Side-chain swaps in an antibody Fv against a resolvase HTH domain protein

The target was a resolvase helix-turn-helix (HTH) domain-containing protein from Lactobacillaceae, possibly just one domain of it. The site lay mostly on helices near the two ends of its chain.

Target sequence: MPVISNNMAKAIKRQRGELNLKVSDLAEQTNLSRFTLYRVLNGTGEYVTDKTYNALNEWLYQKL

Starting Fv: VH: QVQLVQSGAEVKKPGASVKVSCKASGYTEDSVGTHWVRQAPGQGLEWVGWIAEGNGKPVYAQKFRGRVTMTRDTSISTAYMELSRLRSDDTAVYYCARSNFELKGLAFDYWGRGTLVTVSS VL: QAVLTQPPSVSGAPGQRVTISCTGSSSNIGAGNYVHWYQQLPGTAPKLLIYGNNKRLSGVPDRFSGSKSGTSASLAITGLQAEDEADYYCQSRASNRKDPVFGGGTQLTVL

Predicted complex (target, then binder):
Amino acid sequence: MPVISNNMAKAIKRQRGELNLKVSDLAEQTNLSRFTLYRVLNGTGEYVTDKTYNALNEWLYQKL
Amino acid sequence: QVQLVQSGAEVKKPGASVKVSCKASGYTEDSVGTHWVRQAPGQGLEWVGWIAEGNGKPVYAQKFRGRVTMTRDTSISTAYMELSRLRSDDTAVYYCARSNFELKGLAFDYWGRGTLVTVSS
Amino acid sequence: QAVLTQPPSVSGAPGQRVTISCTGSSSNIGAGNYVHWYQQLPGTAPKLLIYGNNKRLSGVPDRFSGSKSGTSASLAITGLQAEDEADYYCQSRASNRKDPVFGGGTQLTVL
């Protein structure tokens, strides 16, 4: 299972803040549950499914 | 420090194919993926495409669609670019580069030294 | 046709200030896409200097600076030194916000 690194999580938090997105907005844009997103955003080195990793990676690519 | 080590120079005839490798050493988990950028002699930089770190899904520049294939082998931290039906104007240095989640935008903070591909009859 | 336009060459004497422009359009730089700057010394791979319009990468001297305004970006080099003689490229994303795109490059000559 892939891992969301500390730096990847920081990048997600930064981009959400810069875009003034609530966690619910991010959930809609990534098609992920709010529960999954809170775990990723509040944790460090979180293991996730391939689906979750790919959704967040593609979201960052588009927003970076 | 992350270093990208590329395969050696290649000399090819028109119509042939070439496969260039790019091995990451000192890899970090922060990479978005591996990009390929070429530079013809005396010319500027031209983006060829990229392969995503997570799922290995490639995206190719329109100019190269149908002739380029990008793959990776995560077990040896190596990305590949294969270009087919080579023409003389494909002669260039082919760089691999990585983008990093820590940097704003899609900046390339690590580059290989490049692989010269010469296409001549 | 270059999406991002740079002057082909610039020159300056040691100690002087030079600027290198990167002109895009409302669909790329003007749409908020970040601009990055690379230095390429002869015979070497490009090296990132400035990312996110104006952020210096660690280890880059503070005499290098970047800025963005409207549809254009600029790299400024103050206190010009002989080792600054190189090619410089700007980079952003194309009009579709997907593909990285490079400017045509600028050859800096230190007189």
């Amino acid at each position: 299972m892939p891992v969301i690194s500390n730096n990847m999580a920081k990048a997600i938090k930064r981009q959400r803040g810069e875009l003034n997105l609530k966690v619910s907005d991010l959930a809609e844009q990534t098609n992920l549950s709010r529960f999954t997103l809170y775990r990723v955003l509040n944790g460090t080195g979180e293991y996730v499914t391939d689906k979750t990793y790919n959704a967040l990676n593609e979201w960052l690519y588009q927003k970076l | 420090q992350v270093q990208l080590v590329q395969s050696g120079a290649e000399v090819k005839k028109p119509g042939a194919s070439v496969k260039v490798s790019c091995k990451a050493s000192g890899y970090t988990e922060d990479s978005v993926g591996t990009h390929w950028v070429r530079q013809a002699p005396g010319q500027g930089l031209e983006w060829v495409g990229w392969i995503a770190e997570g799922n290995g899904k490639p995206v190719y520049a329109q100019k190269f669609r149908g002739r380029v294939t990008m793959t990776r082998d995560t077990s040896i931290s190596t990305a590949y670019m294969e270009l087919s039906r080579l023409r003389s104007d494909d002669t260039a240095v082919y760089y691999c580069a990585r983008s990093n989640f820590e940097l704003k935008g899609l900046a390339f903070d690590y580059w290989g030294r490049g692989t010269l591909v010469t296409v001549s009859s | 046709q270059a999406v991002l336009t740079q002057p082909p060459s610039v020159s300056g004497a040691p100690g002087q200030r030079v600027t290198i422009s990167c002109t895009g359009s409302s669909s790329n730089i003007g749409a908020g896409n970040y601009v990055h700057w690379y230095q390429q010394l002869p015979g070497t791979a490009p090296k990132l200097l400035i990312y996110g319009n104006n952020k210096r990468l660690s280890g880059v001297p503070d005499r290098f600076s970047g800025s963005k305004s409207g549809t254009s970006a600029s790299l400024a080099i103050t206190g010009l030194q002989a080792e600054d003689e190189a090619d410089y490229y700007c980079q952003s994303r194309a009009s579709n916000r997907k593909d990285p795109v490079f400017g045509g490059g600028t050859q800096l000559t230190v007189l």

Structures and binding changes alike came from computational prediction, and none was measured in the lab. Residues were numbered sequentially along each chain, not by an antibody scheme. Each mutant was built on and compared with the template, meaning the best design so far. The first template was the starting Fv, which the model could not place reliably on the target.

1. With heavy-chain Gly105→Arg in place in CDR-H3, predicted binding was weaker than for the template. The swap put a long, charged side chain where a flexible glycine had been. Neither design had a dependable pose, so contacts could not explain the loss.

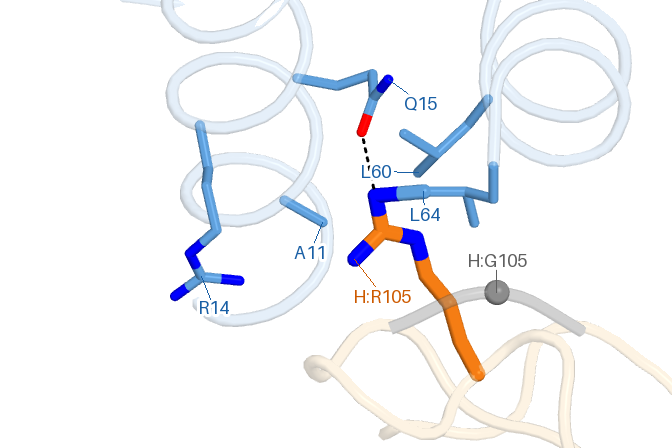
Heavy-chain Gly105→Arg near target Ala11, Arg14 and Leu64, with the old binder laid onto the new pose (old side chain gray, new one orange, target residues blue). Each close-up shows one of several predicted models, with close polar atoms joined by dashes; the text counts only contacts that most of the models share.

2. Predicted affinity after light-chain Pro100→Val was essentially unchanged. Trading the rigid ring for a branched side chain in CDR-L3 left the binding mode uncertain, and the template kept its proline.

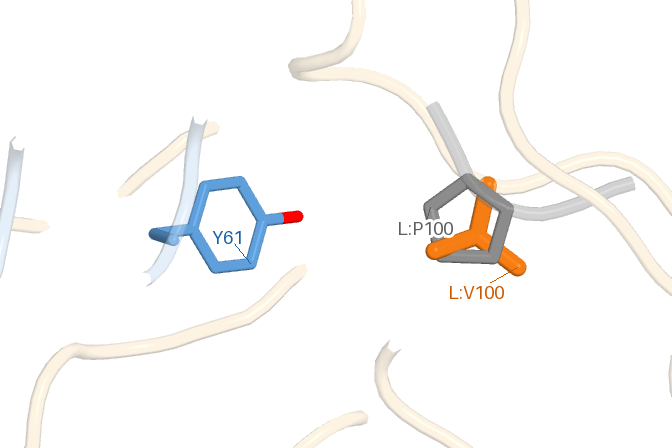
Light-chain Pro100→Val, shown with target Tyr61.

3. By the model's reckoning, the heavy-chain Phe101→Tyr mutant was about as good a binder as the template. The swap added only a hydroxyl to a CDR-H3 ring. The pose remained unresolved, and phenylalanine stayed.

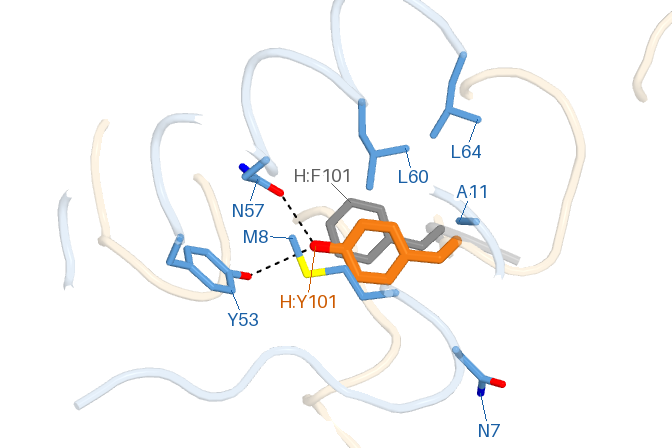
Heavy-chain Phe101→Tyr, with target residues including Asn7, Met8, Ala11 and Leu60.

4. With heavy-chain Asp30→Asn and Gly105→Arg in place, modelled binding was weaker than for the template. The pair removed a negative charge from CDR-H1 and added a positive one to CDR-H3, without yielding a trustworthy pose. Arginine had already done poorly alone, and the asparagine did not rescue it.

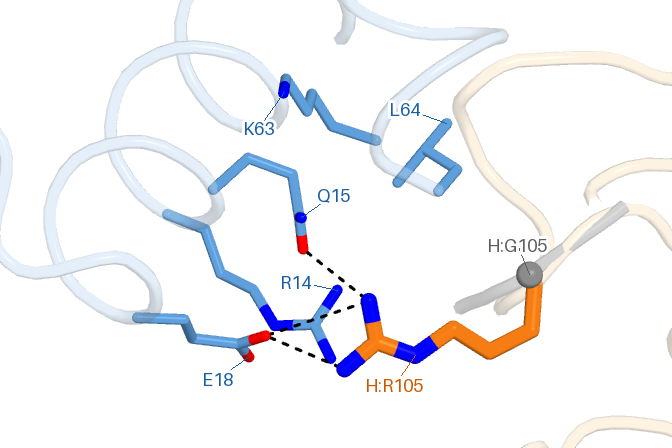
Heavy-chain Gly105→Arg, with target Arg14, Gln15, Glu18, Lys63 and Leu64.

5. Computed affinity after heavy-chain Glu29→Leu and light-chain Lys98→Ile was reduced. Charged residues in CDR-H1 and CDR-L3 both became hydrophobic. There were no reliable contacts to read, and the loss could not be assigned to either swap.

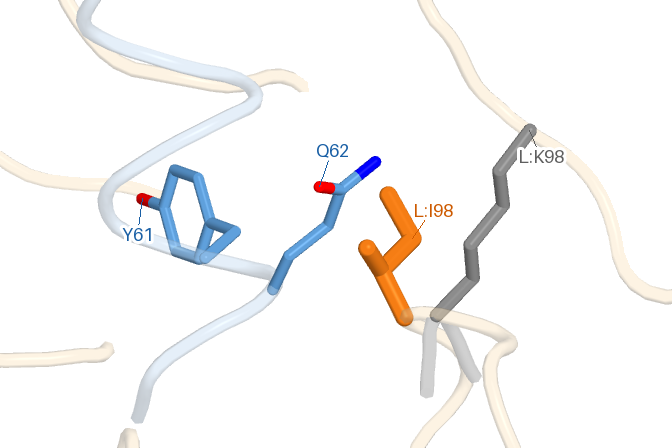
Light-chain Lys98→Ile near target Tyr61 and Gln62, with the old binder laid onto the new pose.

6. The mutant carrying heavy-chain Glu53→Asp and Asn55→Gly was, by the model's reckoning, a stronger binder than the template. A credible pose now emerged, although these CDR-H2 residues contributed little directly. Heavy-chain Asp53 had no consistent target contact, and heavy-chain Gly55 only grazed target Tyr53 and Asn57. Smaller residues may have let the loop settle against the helix, but neither swap was tested alone. Both were carried forward.

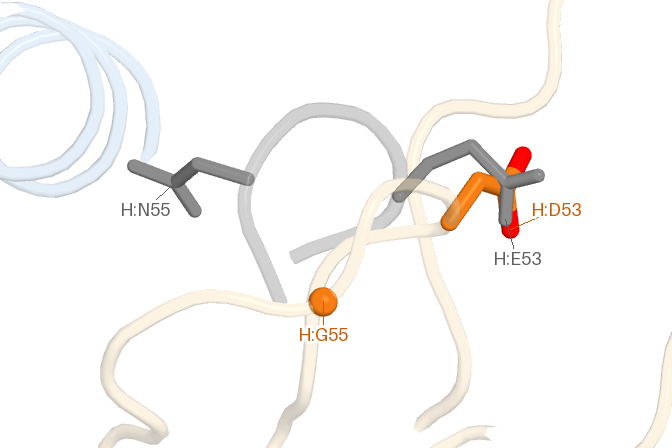
Heavy-chain Glu53→Asp and Asn55→Gly, with the old binder laid onto the new pose and no target residue near enough to draw.

7. With heavy-chain Gly56→Asp and Phe101→Gln in place, binding was predicted to be weaker than for the template. The glycine had lain lightly against target Tyr53 and Asn54, while the phenylalanine had packed against target Asn7, Lys10 and Ala11. The mutant no longer docked reliably. Crowding in CDR-H2, loss of nonpolar packing in CDR-H3, or both could have been responsible.

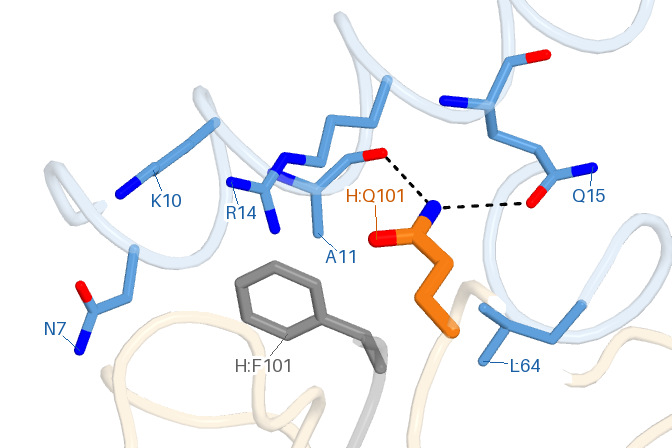
Heavy-chain Phe101→Gln, with target residues including Asn7, Lys10 and Ala11.

8. Expected affinity after heavy-chain Gly56→Val and light-chain Asp99→Trp was sharply reduced. In the template, the glycine had skimmed target Tyr53 and Asn54, and the aspartate had just reached target Tyr61. Both swaps added bulk, and the pose became uncertain. At least one position may have lacked room for it.

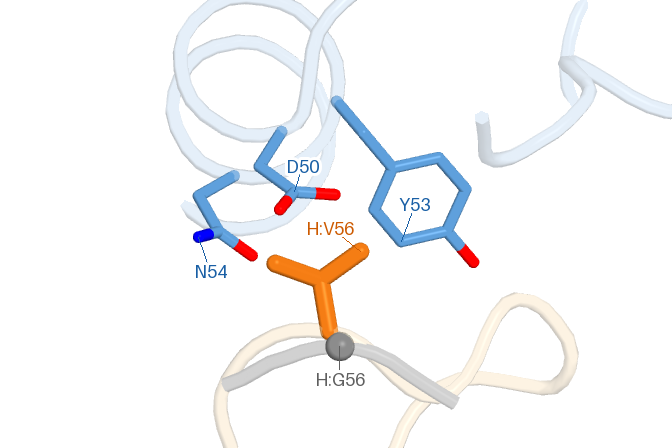
Heavy-chain Gly56→Val near target Asp50, Tyr53 and Asn54, with the mutant laid onto the template's pose.

9. The model rated the mutant with heavy-chain Phe101→Pro and Gly105→Ala a weaker binder than the template. Proline removed the ring that had rested on target Asn7, Lys10 and Ala11, and alanine replaced a glycine in faint contact with target Leu64. No dependable pose remained. Both swaps restricted the backbone and may have distorted CDR-H3.

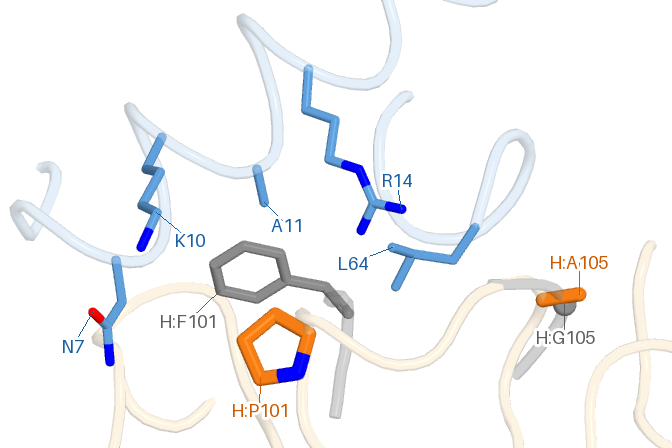
Heavy-chain Phe101→Pro and Gly105→Ala near target Asn7, Lys10, Ala11 and Leu64, with the mutant laid onto the template's pose.

10. With heavy-chain Val32→Leu in place, predicted binding was stronger than for the template. This CDR-H1 valine had only brushed target Ala11, Leu60 and Leu64. Leucine packed against target Leu60 and Tyr61, and its backbone hydrogen-bonded to target Asn57, suggesting that the longer side chain seated the loop better on this hydrophobic patch. Elsewhere, heavy-chain His35 gained packing on target Tyr61, and light-chain Arg97 lay against target Lys63 and hydrogen-bonded to its backbone. Light-chain Lys98 lost its packing on target Gln62. This mutant became the template.

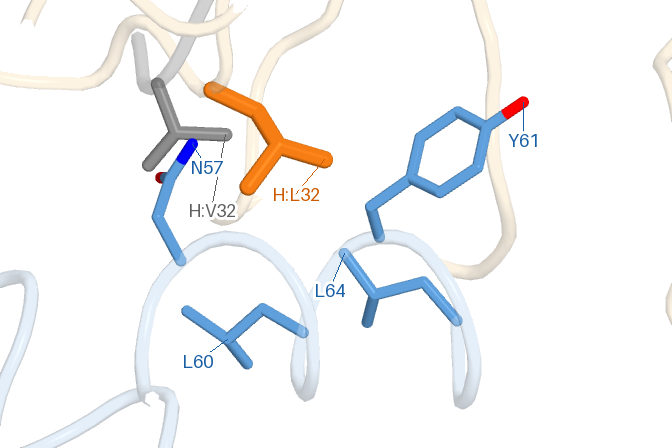
Heavy-chain Val32→Leu near target Asn57, Leu60, Tyr61 and Leu64, with the old binder laid onto the new pose.

11. Modelled affinity after heavy-chain Leu32→Gln and light-chain Arg97→Met was reduced. Glutamine lost the leucine's packing and hydrogen bond, keeping only a slight contact with target Asn57. Methionine, whose side chain has no hydrogen-bond donor, let go of target Lys63 and merely grazed target Gln62. Either loss could have mattered.

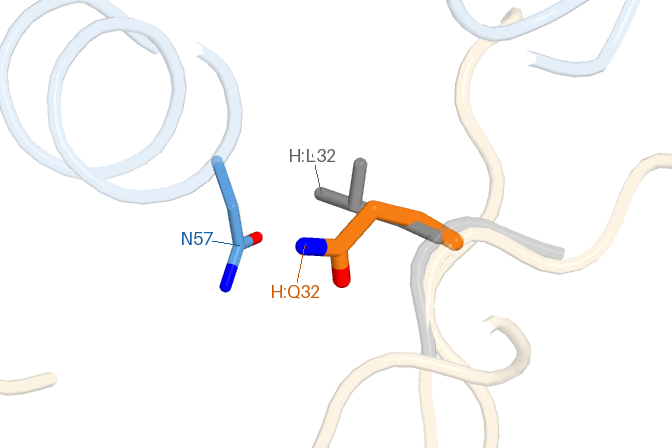
Heavy-chain Leu32→Gln near target Asn57, with the old binder laid onto the new pose.

12. By the model's reckoning, the heavy-chain Phe101→Val mutant was a weaker binder than the template. The ring had covered target Asn7, Met8, Ala11 and Leu60, of which valine kept only Asn7 and Ala11. Heavy-chain Leu32 also lost its hydrogen bond to target Asn57. These losses apparently outweighed the gains: heavy-chain Asp30 packed against target Asn7, the heavy-chain Gly54 backbone bonded to target Asn54, and heavy-chain Lys104 formed a salt bridge with target Glu18.

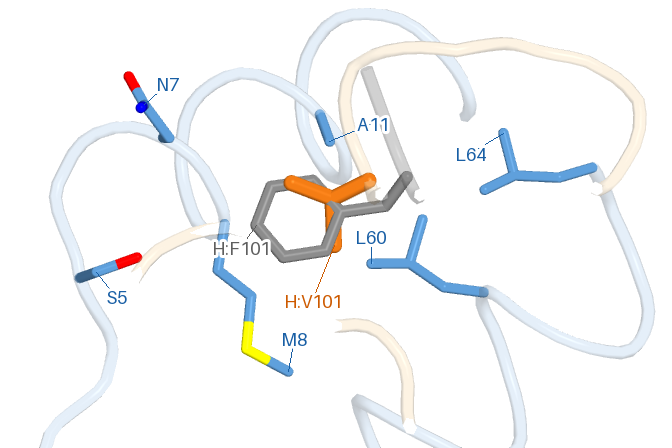
Heavy-chain Phe101→Val, with target residues including Asn7, Met8, Ala11 and Leu60.

13. With heavy-chain Leu32→Gln and light-chain Asp99→Ser in place, computed binding was far weaker than for the template. The leucine's packing and hydrogen bond gave way to glancing contacts with target Tyr53, Asn57, Leu60 and Tyr61, and heavy-chain His35 stopped packing on target Tyr61. Serine just touched that tyrosine, whereas the aspartate had had no steady partner. Heavy-chain Asp30 and Lys104 again engaged target Asn7 and Glu18, respectively, without compensating. Both glutamine mutants pointed to a poor match between a polar amide and this hydrophobic patch, though neither isolated it.

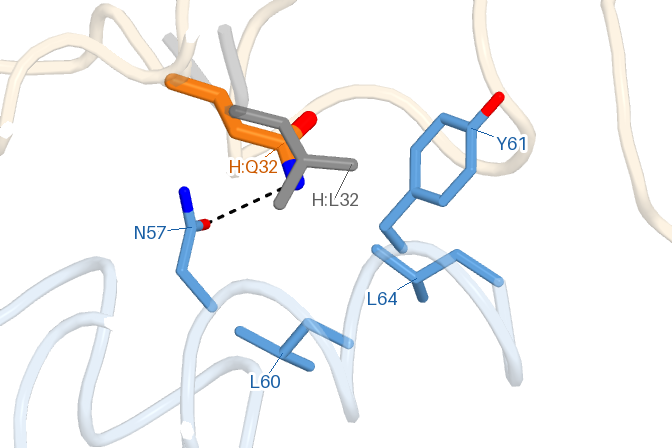
Heavy-chain Leu32→Gln, with target Asn57, Leu60, Tyr61 and Leu64.

14. Predicted affinity after heavy-chain Leu106→Gly was greatly reduced. The CDR-H3 leucine had pressed against target Tyr61, while glycine only skimmed target Leu64. Heavy-chain Leu32 lost its bond to target Asn57, and light-chain Arg97 lost its hold on target Lys63. New packing of heavy-chain Leu32 on target Leu64 and light-chain Arg93 on target Tyr61 did not make up for this. The deleted side chain probably helped keep the wider interface aligned.

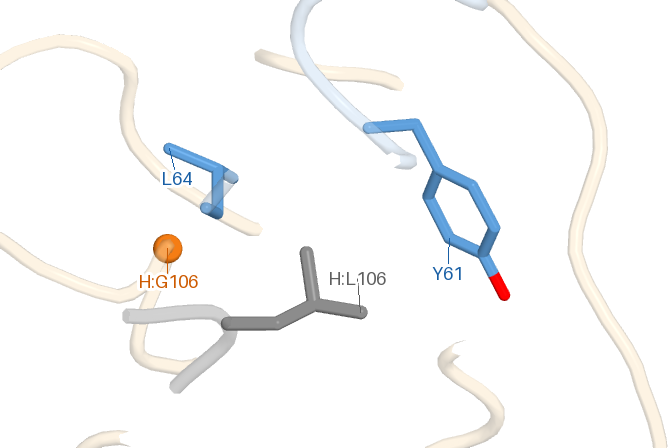
Heavy-chain Leu106→Gly, with target Tyr61 and Leu64.

15. The model rated the mutant with heavy-chain Gly54→Ile and Phe101→Val a stronger binder than the template. Glycine had scarcely reached target Asn54. Isoleucine hydrogen-bonded to it through the backbone and packed against target Pro2, Asp50 and Tyr53. Valine kept the ring's contacts with target Asn7, Met8 and Leu60, but not Ala11. The heavy-chain Gly55 backbone also bonded to target Asn54, and heavy-chain Asp30 bonded to target Ser5 and packed on target Asn7, while heavy-chain Leu32 lost its packing on target Tyr61. Since valine alone had hurt the same template, the gain likely came from isoleucine's added surface, by itself or together with valine. Both swaps were carried forward.

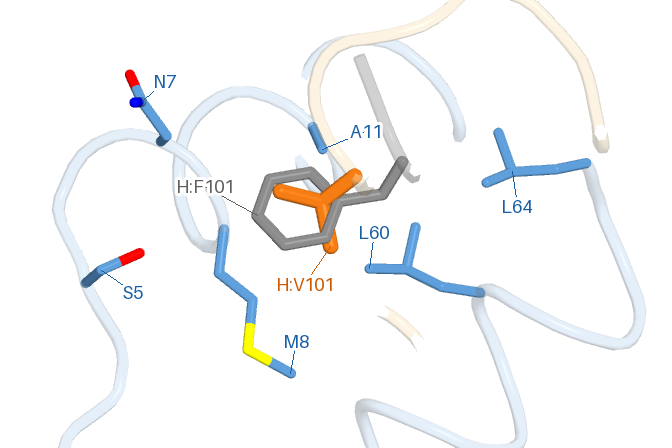
Heavy-chain Phe101→Val, with target residues including Ser5, Asn7, Met8 and Leu60.

16. With heavy-chain Leu103→Pro and Lys104→Ile in place, expected binding was weaker than for the template. Neither leucine nor proline made steady target contact, and the lysine's faint contact with target Glu18 became a faint isoleucine contact with target Arg14. The clearer losses lay elsewhere. Heavy-chain Glu102 lost its hydrogen bond to target Asn7, and heavy-chain Val101 and Glu29 lost packing on target Leu60 and Ser5, respectively. This suggested a change in CDR-H3 shape, and the template was kept.

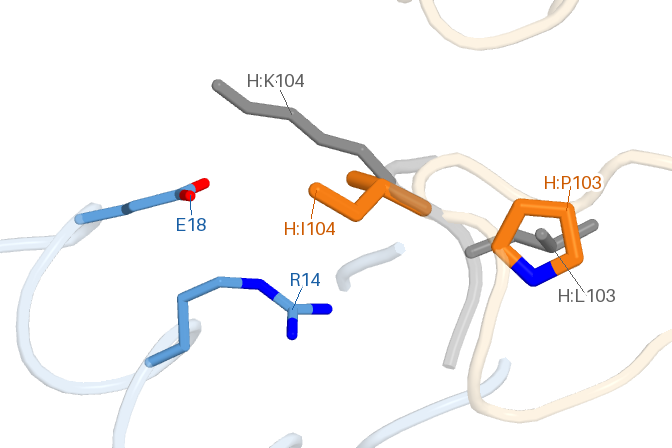
Heavy-chain Leu103→Pro and Lys104→Ile, with target Arg14 and Glu18.

The best design overall was mutant 15, carrying heavy-chain Val32→Leu, Glu53→Asp, Gly54→Ile, Asn55→Gly and Phe101→Val. It had a confidently modelled interface and was predicted to bind far better than the starting Fv.

Final Fv: VH: QVQLVQSGAEVKKPGASVKVSCKASGYTEDSLGTHWVRQAPGQGLEWVGWIADIGGKPVYAQKFRGRVTMTRDTSISTAYMELSRLRSDDTAVYYCARSNVELKGLAFDYWGRGTLVTVSS VL: QAVLTQPPSVSGAPGQRVTISCTGSSSNIGAGNYVHWYQQLPGTAPKLLIYGNNKRLSGVPDRFSGSKSGTSASLAITGLQAEDEADYYCQSRASNRKDPVFGGGTQLTVL

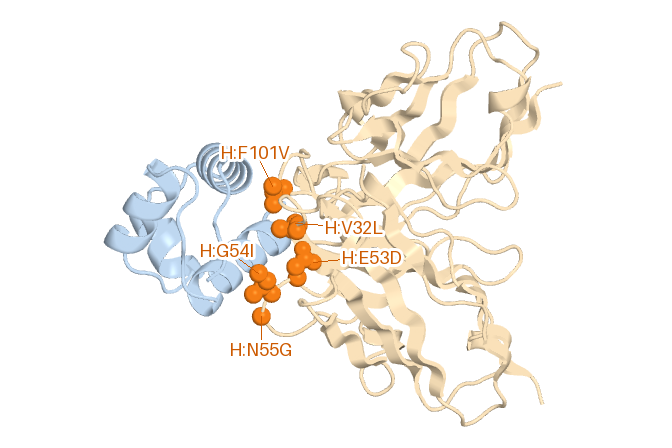
The final complex, with the target pale blue, the binder pale orange and side chains that differ from the start as orange spheres.

The predictions favored hydrophobic side chains along the target's C-terminal helix. Heavy-chain Leu32 met target Leu60, heavy-chain Leu106 covered target Tyr61 and Leu64, and heavy-chain Ile54 reached target Pro2, Asp50 and Tyr53. Heavy-chain His35 and Trp50, never varied, added rings against target Tyr61. Heavy-chain position 101 suited a nonpolar residue spanning target Met8 and Leu60, with valine favored only alongside heavy-chain Ile54.

Hydrogen bonds surrounded this core in the model. The backbones of heavy-chain Ile54 and Gly55 bonded to target Asn54, and that of heavy-chain Leu32 to target Asn57. Acidic heavy-chain Asp30 and Glu102 engaged target Asn7, and light-chain Tyr34 engaged target Glu18. Light-chain Arg93 and Arg97 reached the target backbone at Tyr61 and Lys63.

The predictions disfavored stripping the side chain from heavy-chain Leu106 or putting arginine at heavy-chain position 105. On evidence from paired swaps only, they also argued against glutamine at heavy-chain position 32, replacing heavy-chain Gly56, and proline at heavy-chain positions 101 or 103. A salt bridge to target Glu18 did not offset the loss of core contacts.